Side-chain changes in a nanobody designed against CheD

The target was the probable chemoreceptor glutamine deamidase CheD from Planctomycetota, possibly a single domain of it.

Target sequence: MTAGMVRKFLRPGGFYAGRQSVIAETLVGSCVAVCLYNFKERFGAMNHFLRARPHDMGDADIGQYGVLSTQHLVEAVMRLDPELTHYRASVFGGAAVLRTPNADNRIGAANVQAALEILGSARIRVVHQEVGGTRGRRIRFNTETGEIECRFAGDIRGPRGEP

Starting nanobody, numbered sequentially rather than by an antibody scheme: QVQLVESGGGLVQAGGSLRLSCAASGSISEILSKGWYRQAPGKQRELVATINSDGTIYYADSVKGRFTISRDNAKNTVYLQMNSLKPEDTAVYYCRHLLWVGDTADVYWGQGTQVTVSS

Co-folded model of the target and the binder:
């Protein structure tokens, strides 16, 4: 662990890609976080995408934000190292946390599927998934080592004590 | 150091128009995506519109046909033309850019500008 390693907490719509080593953290419920690790050059990228709740904005968007955000994530890592076989992906979230379980299951599943489709199209190997269920997850990604910790929400507070 | 500054918010009657501007300054290598989010009282922040570096535009369904995102690359500025405003459009509007500083891609937010649409 390097002294003074930068911590980046990703709120919904959050994003990080870079060669600088960081501890990237986020909290996901029905939203999704994608972590990309370059094992050859030892750096990472992470997003956290939230689609708007259909009730607020109509219906058409389930999964679309995940497509856009994950496309940007792939685009960003290609600028850093265009050899996509150097990356390993991990996908987290998509839980059914709303009070309407059938609708919530579809929202979470759509978000996960959106991320997986983009990663598949880019031929980036997905090596880990912790998706679905009914509980939110807290994710901590060390972009230097590739190590990812995933805990259910409420087990431990994040760096700033935020849920 | 990157700074985003919004302007153009205010109070307007339903059916009216406003134009928001967001000027970006600082050591920016490249902008991957420019956009607008909004947050109404008691709601989560939501995407309104984005324009990617290749010119591809996305609008949230709730604003399609009424809002237009545009940019002036020479001024490093993005605009949101908001027409046929409704009370439901009342929110704080935030400029959000995904951009490169050196070899780091990160998200930057403005401080927000209030838009209030009265009936």
């Amino acid at each position: 662990m390097t002294a003074g390693m930068v911590r980046k907490f990703l709120r919904p719509g959050g994003f990080y890609a870079g060669r600088q080593s960081v501890i990237a953290e986020t909290l996901v419920g029905s939203c999704v976080a994608v972590c990309l690790y370059n094992f050859k050059e030892r750096f990472g990228a992470m997003n956290h995408f939230l689609r708007a709740r259909p009730h607020d904005m109509g219906d058409a968007d389930i999964g679309q934000y995940g497509v856009l955000s994950t496309q940007h994530l792939v685009e960003a890592v290609m600028r850093l190292d265009p050899e996509l076989t150097h990356y390993r992906a991990s996908v987290f979230g998509g839980a059914a946390v709303l009070r309407t379980p059938n609708a919530d299951n579809r929202i979470g599943a759509a978000n996960v599927q959106a991320a997986l489709e983009i990663l598949g199209s880019a031929r980036i190997r997905v090596v880990h998934q912790e998706v679905g269920g009914t509980r939110g997850r807290r994710i901590r990604f060390n972009t230097e080592t590739g190590e990812i910790e995933c805990r259910f929400a409420g087990d431990i507070r994040g760096p700033r004590g935020e849920p | 150091q990157v700074q985003l500054v919004e302007s153009g918010g205010g109070l307007v009657q339903a059916g009216g128009s406003l134009r928001l501007s967001c000027a970006a300054s600082g050591s920016i290598s490249e902008i991957l995506s420019k956009g607008w989010y909004r947050q109404a009282p008691g709601k989560q922040r939501e995407l309104v519109a984005t324009i990617n570096s290749d010119g591809t535009i996305y609008y949230a369904d709730s604003v399609k046909g009424r809002f237009t995102i545009s940019r002036d690359n020479a001024k490093n500025t993005v605009y949101l033309q908001m027409n046929s405003l409704k009370p439901e459009d009342t929110a704080v509007y935030y400029c959000r850019h995904l951009l490169w500083v050196g070899d780091t891609a990160d998200v930057y937010w403005g401080q927000g500008t209030q838009v209030t649409v009265s009936s």

All structures and outcomes were computed rather than measured, so every statement about binding is a prediction drawn from a modelled interface.

Round 1 put serine in place of Asn52 in the binder's CDR2 and asparagine in place of Ala105 in CDR3. The pair was predicted to make binding far weaker, and no reliable complex emerged. Asn52 had only grazed the target's His72, whereas Ala105 had rested on target Phe15 and formed a backbone-to-backbone hydrogen bond with Ala17. A larger, polar side chain may have disturbed that strand pairing, but the two changes could not be separated. Neither was kept.

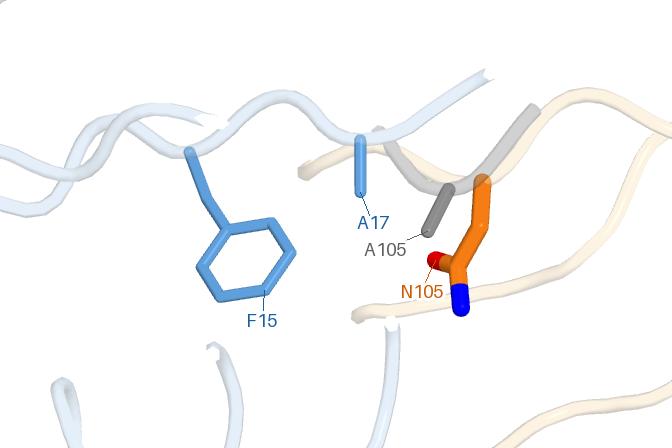
Asparagine in place of Ala105, laid onto the earlier pose near Phe15 and Ala17, with the old side chain gray, the new one orange and target residues blue. Dashes in these pictures mark polar contacts in a single prediction; the discussion ignores those that don't recur across predictions.

In round 2, isoleucine in place of Leu98 and glycine in place of Asp106, both in CDR3, made the binder stick more tightly in the model. Ile98 packed against target Phe15 and His72, as leucine had, while Gly106 gave up a salt bridge to target Lys8. The pose shifted, settling binder Asn52 against His72 and separating binder Arg45 from the like-charged target Arg11. This repositioning may have outweighed the lost bridge, though neither change could be credited alone. The variant became the working design.

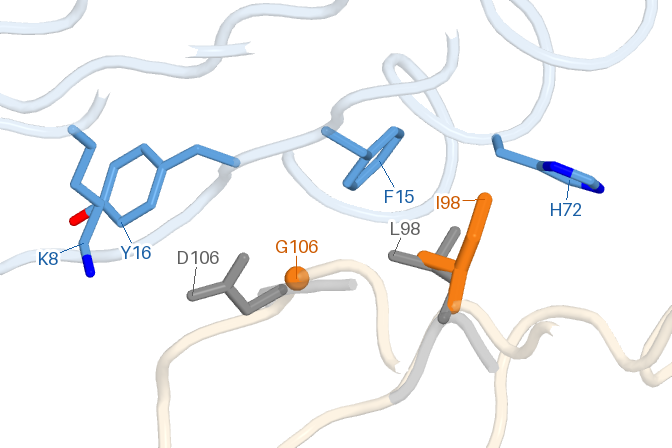
Isoleucine and glycine in place of Leu98 and Asp106, with target Lys8, Phe15, Tyr16 and His72.

With leucine in place of CDR2 Tyr58 in round 3, predicted affinity was maintained relative to the working design. Tyrosine had hydrogen-bonded to target Asp61 and lain against the helical residues Gln64 and Leu68. Leucine lost the bond but kept the packing and added target Tyr65, apparently an even exchange. Tyrosine stayed.

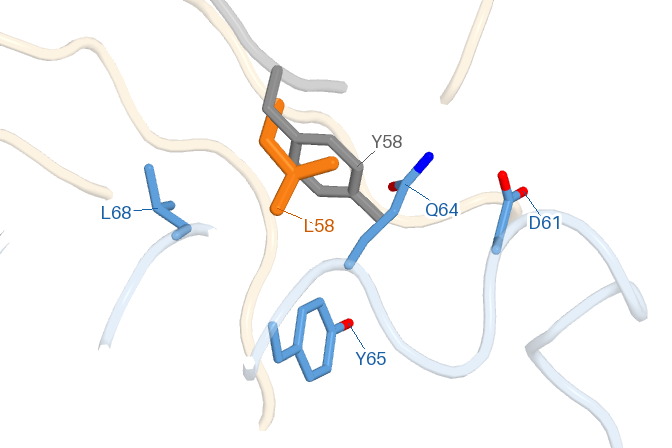
Leucine in place of Tyr58, with target Asp61, Gln64, Tyr65 and Leu68.

The round 4 variant, with glutamate in place of Gly106, was predicted to associate more readily than the working design. Glycine had merely brushed target Phe15. Glutamate restored the salt bridge to Lys8 and also packed on target Tyr16, plausibly because it reaches one carbon further than the original aspartate. The gain came despite binder Glu46 nearing the like-charged target Asp56, and Glu106 was carried forward.

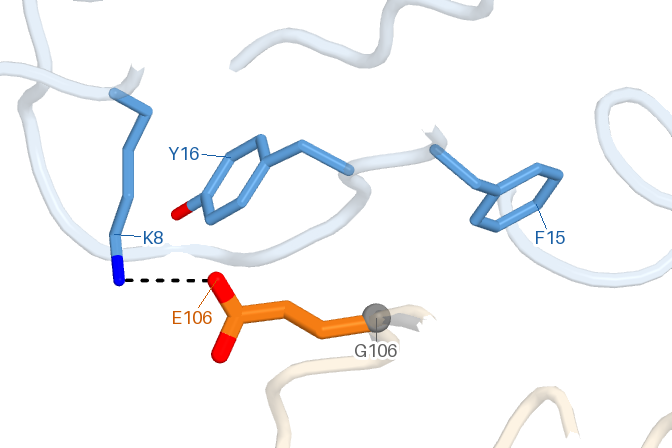
Glutamate in place of Gly106, with target Lys8, Phe15 and Tyr16.

Round 5 combined serine in place of Asn52 with histidine in place of Tyr58. On this prediction, binding would be about the same. Serine kept the hydrogen bond that Asn52 now made to target His72, though not its packing, and histidine covered Gln64 and Leu68 as tyrosine had. Serine's tolerance here cast suspicion on Asn105 in round 1, although the surrounding sequence differed. The pair was not adopted.

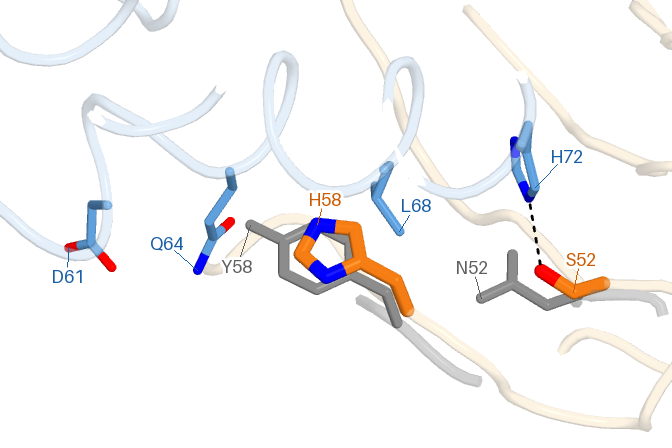
Serine and histidine in place of Asn52 and Tyr58, with target Asp61, Gln64, Leu68 and His72.

In round 6, serine in place of CDR3 Trp100 left the modelled binder sticking far less tightly, with no dependable pose. The indole had spread over Ala76, Arg79 and Leu80 on the target helix. A small hydroxyl side chain cannot cover such a broad, largely nonpolar patch, which suggested that the tryptophan served as an anchor. It was retained.

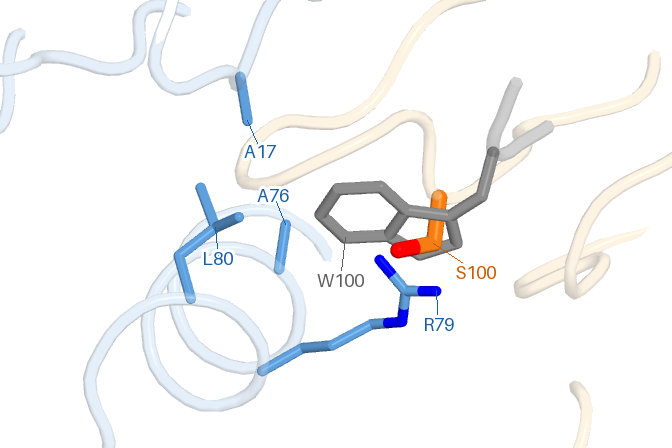
Serine in place of Trp100, laid onto the earlier pose near target Ala17, Ala76, Arg79 and Leu80.

Following asparagine in place of Tyr58 in round 7, computed affinity held steady. The shorter side chain still touched target Leu68 but no longer Gln64, so full coverage of that part of the helix appeared dispensable. The working design stood.

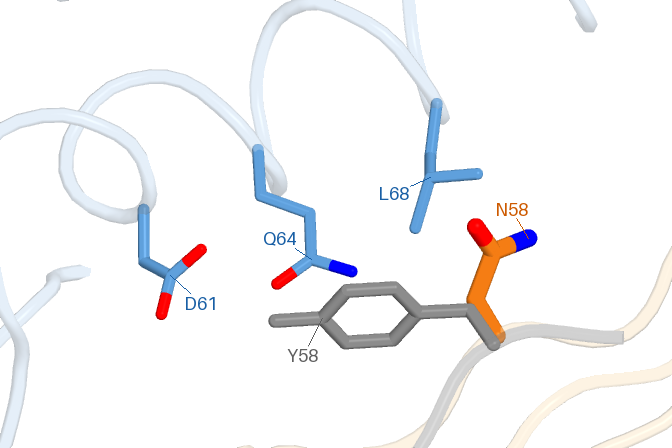
Asparagine in place of Tyr58, with target Asp61, Gln64 and Leu68.

Histidine in place of Asn52, in round 8, gave a variant expected to associate less readily. The ring still packed on target His72 but lost the hydrogen bond to it, instead touching and bonding to target Glu75. Meanwhile binder Ser53 lost its own bond to Glu75. The bulkier residue seemed to have displaced its neighbor's interaction while surrendering one that both asparagine and serine could make. It was set aside.

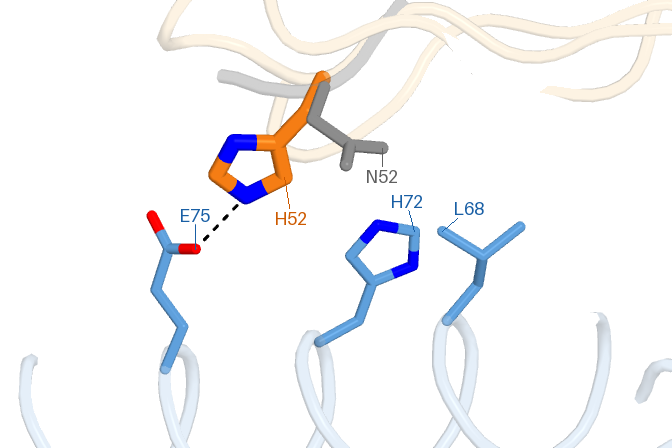
Histidine in place of Asn52, with target Leu68, His72 and Glu75.

Round 9 placed valine in the position of Ile98, which the prediction indicated would make binding weaker. Isoleucine had spanned the target's strand residue Phe15 and helix residue His72. Valine, one carbon smaller, reached only Phe15, and binder Leu32 also lost touch with that ring. The nonpolar cluster was probably left underfilled, and isoleucine remained.

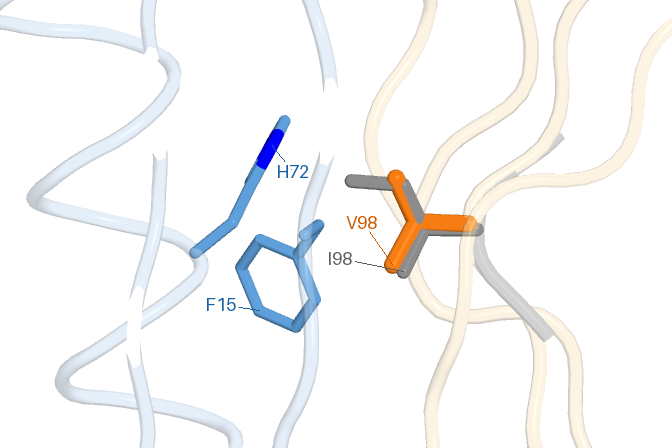
Valine in place of Ile98, with target Phe15 and His72.

In round 10, arginine in place of CDR2 Ser53 left the binder sticking about as before in the model. A hydrogen bond to target Glu75 became a salt bridge. The cost of desolvating and ordering a long, charged side chain may have cancelled any benefit. Serine was kept.

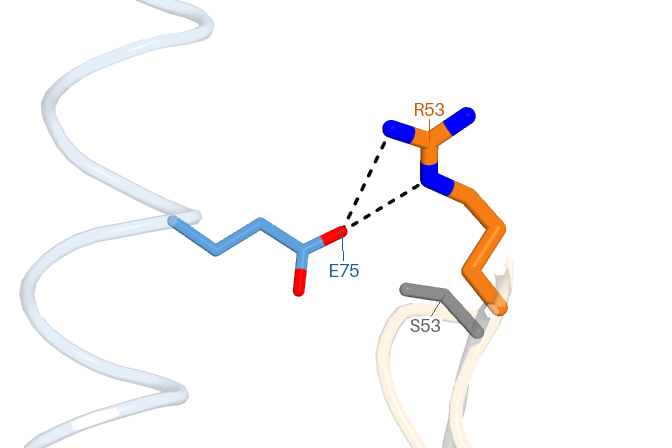
Arginine in place of Ser53, with target Glu75.

After alanine in place of CDR1 Ser29 in round 11, predicted affinity was essentially unchanged. Both residues only skimmed target Arg79, so the hydroxyl appeared to contribute little. The change was not carried forward.

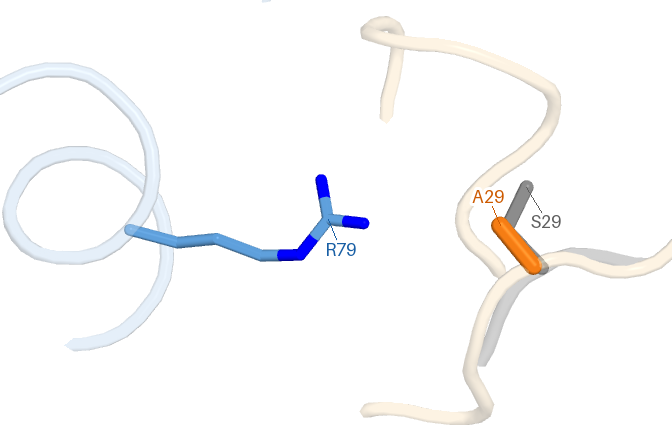
Alanine in place of Ser29, with target Arg79.

The round 12 variant carried tyrosine in place of Ser53 and asparagine in place of Tyr58. It was predicted to associate far less readily and yielded no trustworthy pose. Ser53 had bonded to target Glu75, and Tyr58 had packed on Gln64 and Leu68. Because Asn58 alone had been neutral in the same working design, Tyr53 or the combination was the likely cause. A rigid ring may fit poorly where flexible arginine was accommodated. Both changes were dropped.

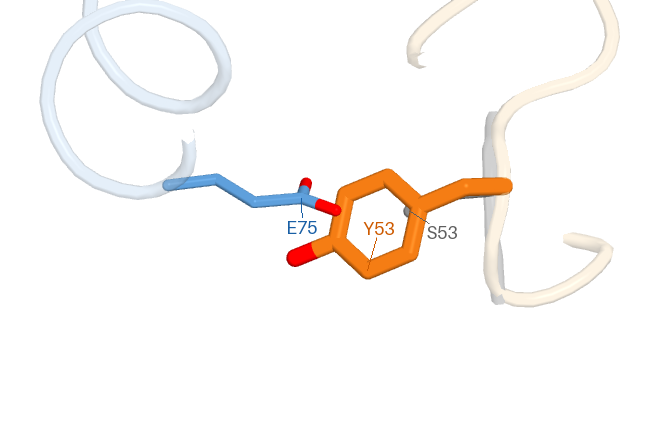
Tyrosine in place of Ser53, laid onto the earlier pose near target Glu75.

Round 13 tested lysine in place of Tyr58, and on this prediction binding would be weaker. Lysine still packed on target Gln64 and Leu68 and added a hydrogen bond to Gln64, while binder Glu46 moved away from target Asp56. These seemingly helpful contacts did not explain the decline. Tyrosine stayed.

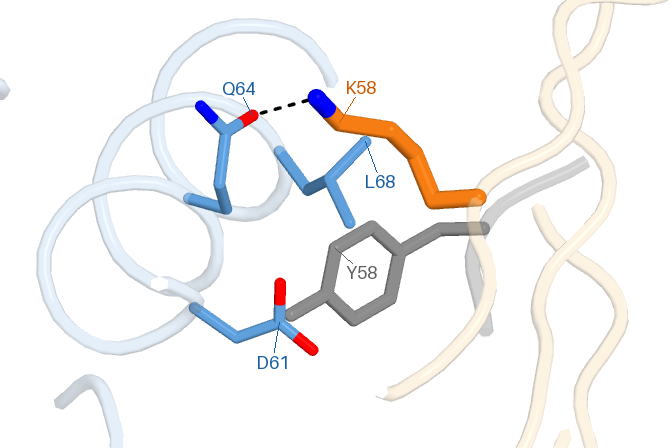
Lysine in place of Tyr58, with target Asp61, Gln64 and Leu68.

In round 14, histidine in place of Tyr58, this time alone, left the modelled binder holding on much as before. It retained contact with target Leu68 but not Gln64, as asparagine had. Together with round 5, this suggested that Ser52 and His58 were each about neutral. The working design was unaltered.

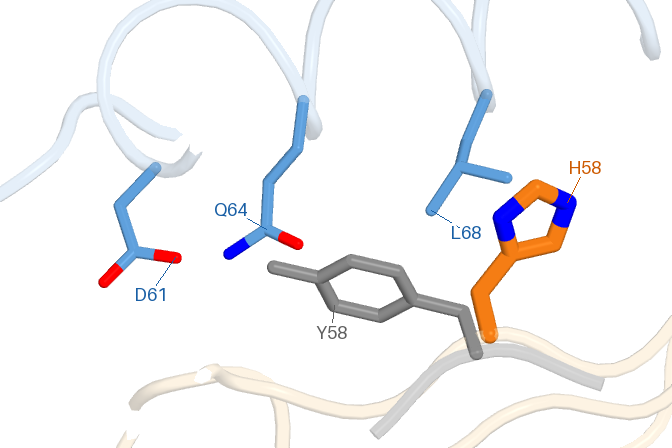
Histidine in place of Tyr58, with target Asp61, Gln64 and Leu68.

With isoleucine in place of both CDR2 Thr50 and CDR3 Thr104 in round 15, computed affinity increased. Thr50 had scarcely reached target Leu68, whereas Ile50 packed on His72, which binder Asn52 now touched only through its hydrogen bond. Ile104 kept threonine's contact with target Tyr16 and extended to the loop residue Gln20. Larger nonpolar side chains with the same branching plausibly improved the fit, though their separate contributions were unknown. Both entered the working design.

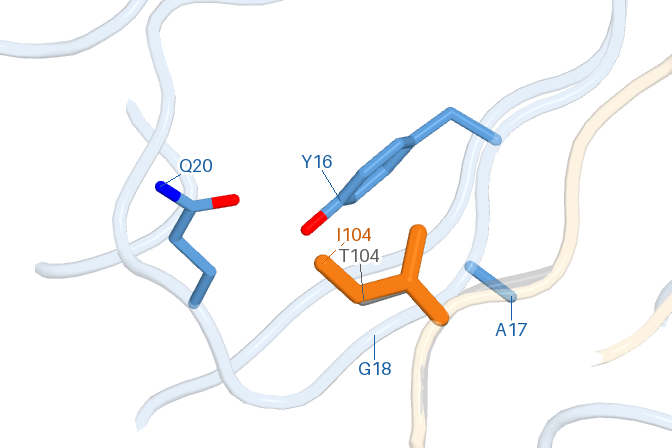
Isoleucine in place of Thr104, with target Tyr16, Ala17, Gly18 and Gln20.

The round 16 variant, with lysine in place of CDR1 Ser33 and glycine in place of Tyr58, was expected to associate far less readily. Lys33 packed on target His72 as serine had, but glycine lost the packing on Gln64 and Leu68 and the bond to target Asp61 that tyrosine had regained. Elsewhere, binder Leu32, Tyr37 and Leu47 lost contacts with target Glu75, Leu50 and Tyr65, respectively, while binder Asp103 gained one with Leu80. Either the missing side chain or the added bulk and charge could have loosened the interface. Neither change was kept.

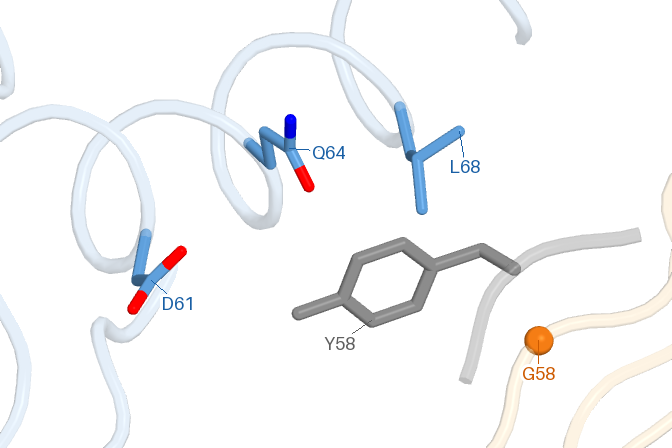
Glycine in place of Tyr58, with target Asp61, Gln64 and Leu68.

Round 17 introduced aspartate in place of Ser33 and tyrosine in place of CDR3 Asp103. The pair was predicted to make binding far weaker, and no credible complex was obtained. The first change put a charge where serine had sat against target His72, and the second removed a salt bridge to target Arg79. Either could have been responsible, and both were discarded.

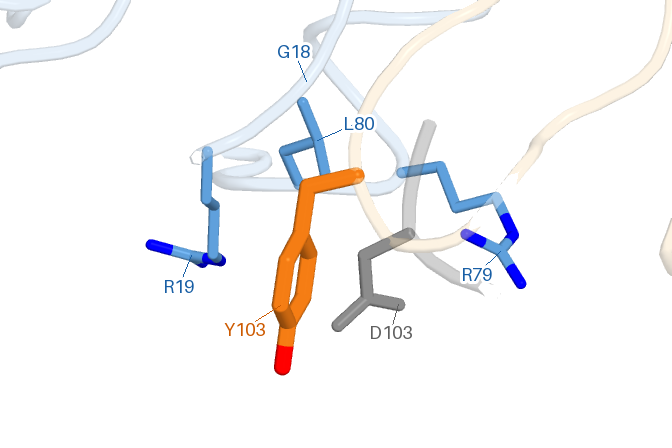
Tyrosine in place of Asp103, laid onto the earlier pose near target Gly18, Arg19, Arg79 and Leu80.

The best design overall came from round 15 and differed from the start by Ile50, Ile98, Ile104 and Glu106. Its interface was modelled with confidence, and it was predicted to bind far better than the starting nanobody.

Final sequence: QVQLVESGGGLVQAGGSLRLSCAASGSISEILSKGWYRQAPGKQRELVAIINSDGTIYYADSVKGRFTISRDNAKNTVYLQMNSLKPEDTAVYYCRHILWVGDIAEVYWGQGTQVTVSS

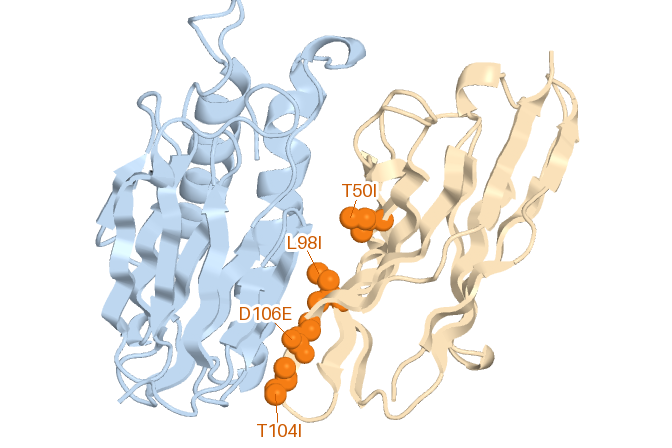
The whole final complex, with the target pale blue, the binder pale orange and side chains that differ from the start shown as orange spheres.

The predictions favored a binder that filled the space between the target's Phe15 strand and His72 helix with nonpolar side chains. That meant isoleucine rather than valine at binder position 98, supported by Leu32, and a large aromatic at 100 covering target Ala76, Arg79 and Leu80. Isoleucines at 50 and 104 were favored as a pair. Along the strand, the best model retained the backbone pairing of binder Ala105 with target Ala17 and used glutamate at 106 to reach both Lys8 and Tyr16. Binder Glu30 and Asp103 paired with target Arg79, although neither was tested alone.

Near target His72 and Glu75, the predictions favored a compact hydrogen-bonding residue at binder position 52 and accepted serine or arginine at 53. Position 58 tolerated tyrosine, leucine, histidine or asparagine against target Leu68. They disfavored shrinking 98 or 100, histidine at 52 and lysine at 58. Tyrosine at 53 or 103, glycine at 58, asparagine at 105 and a charge at 33 also warranted caution, though each appeared only in a paired change.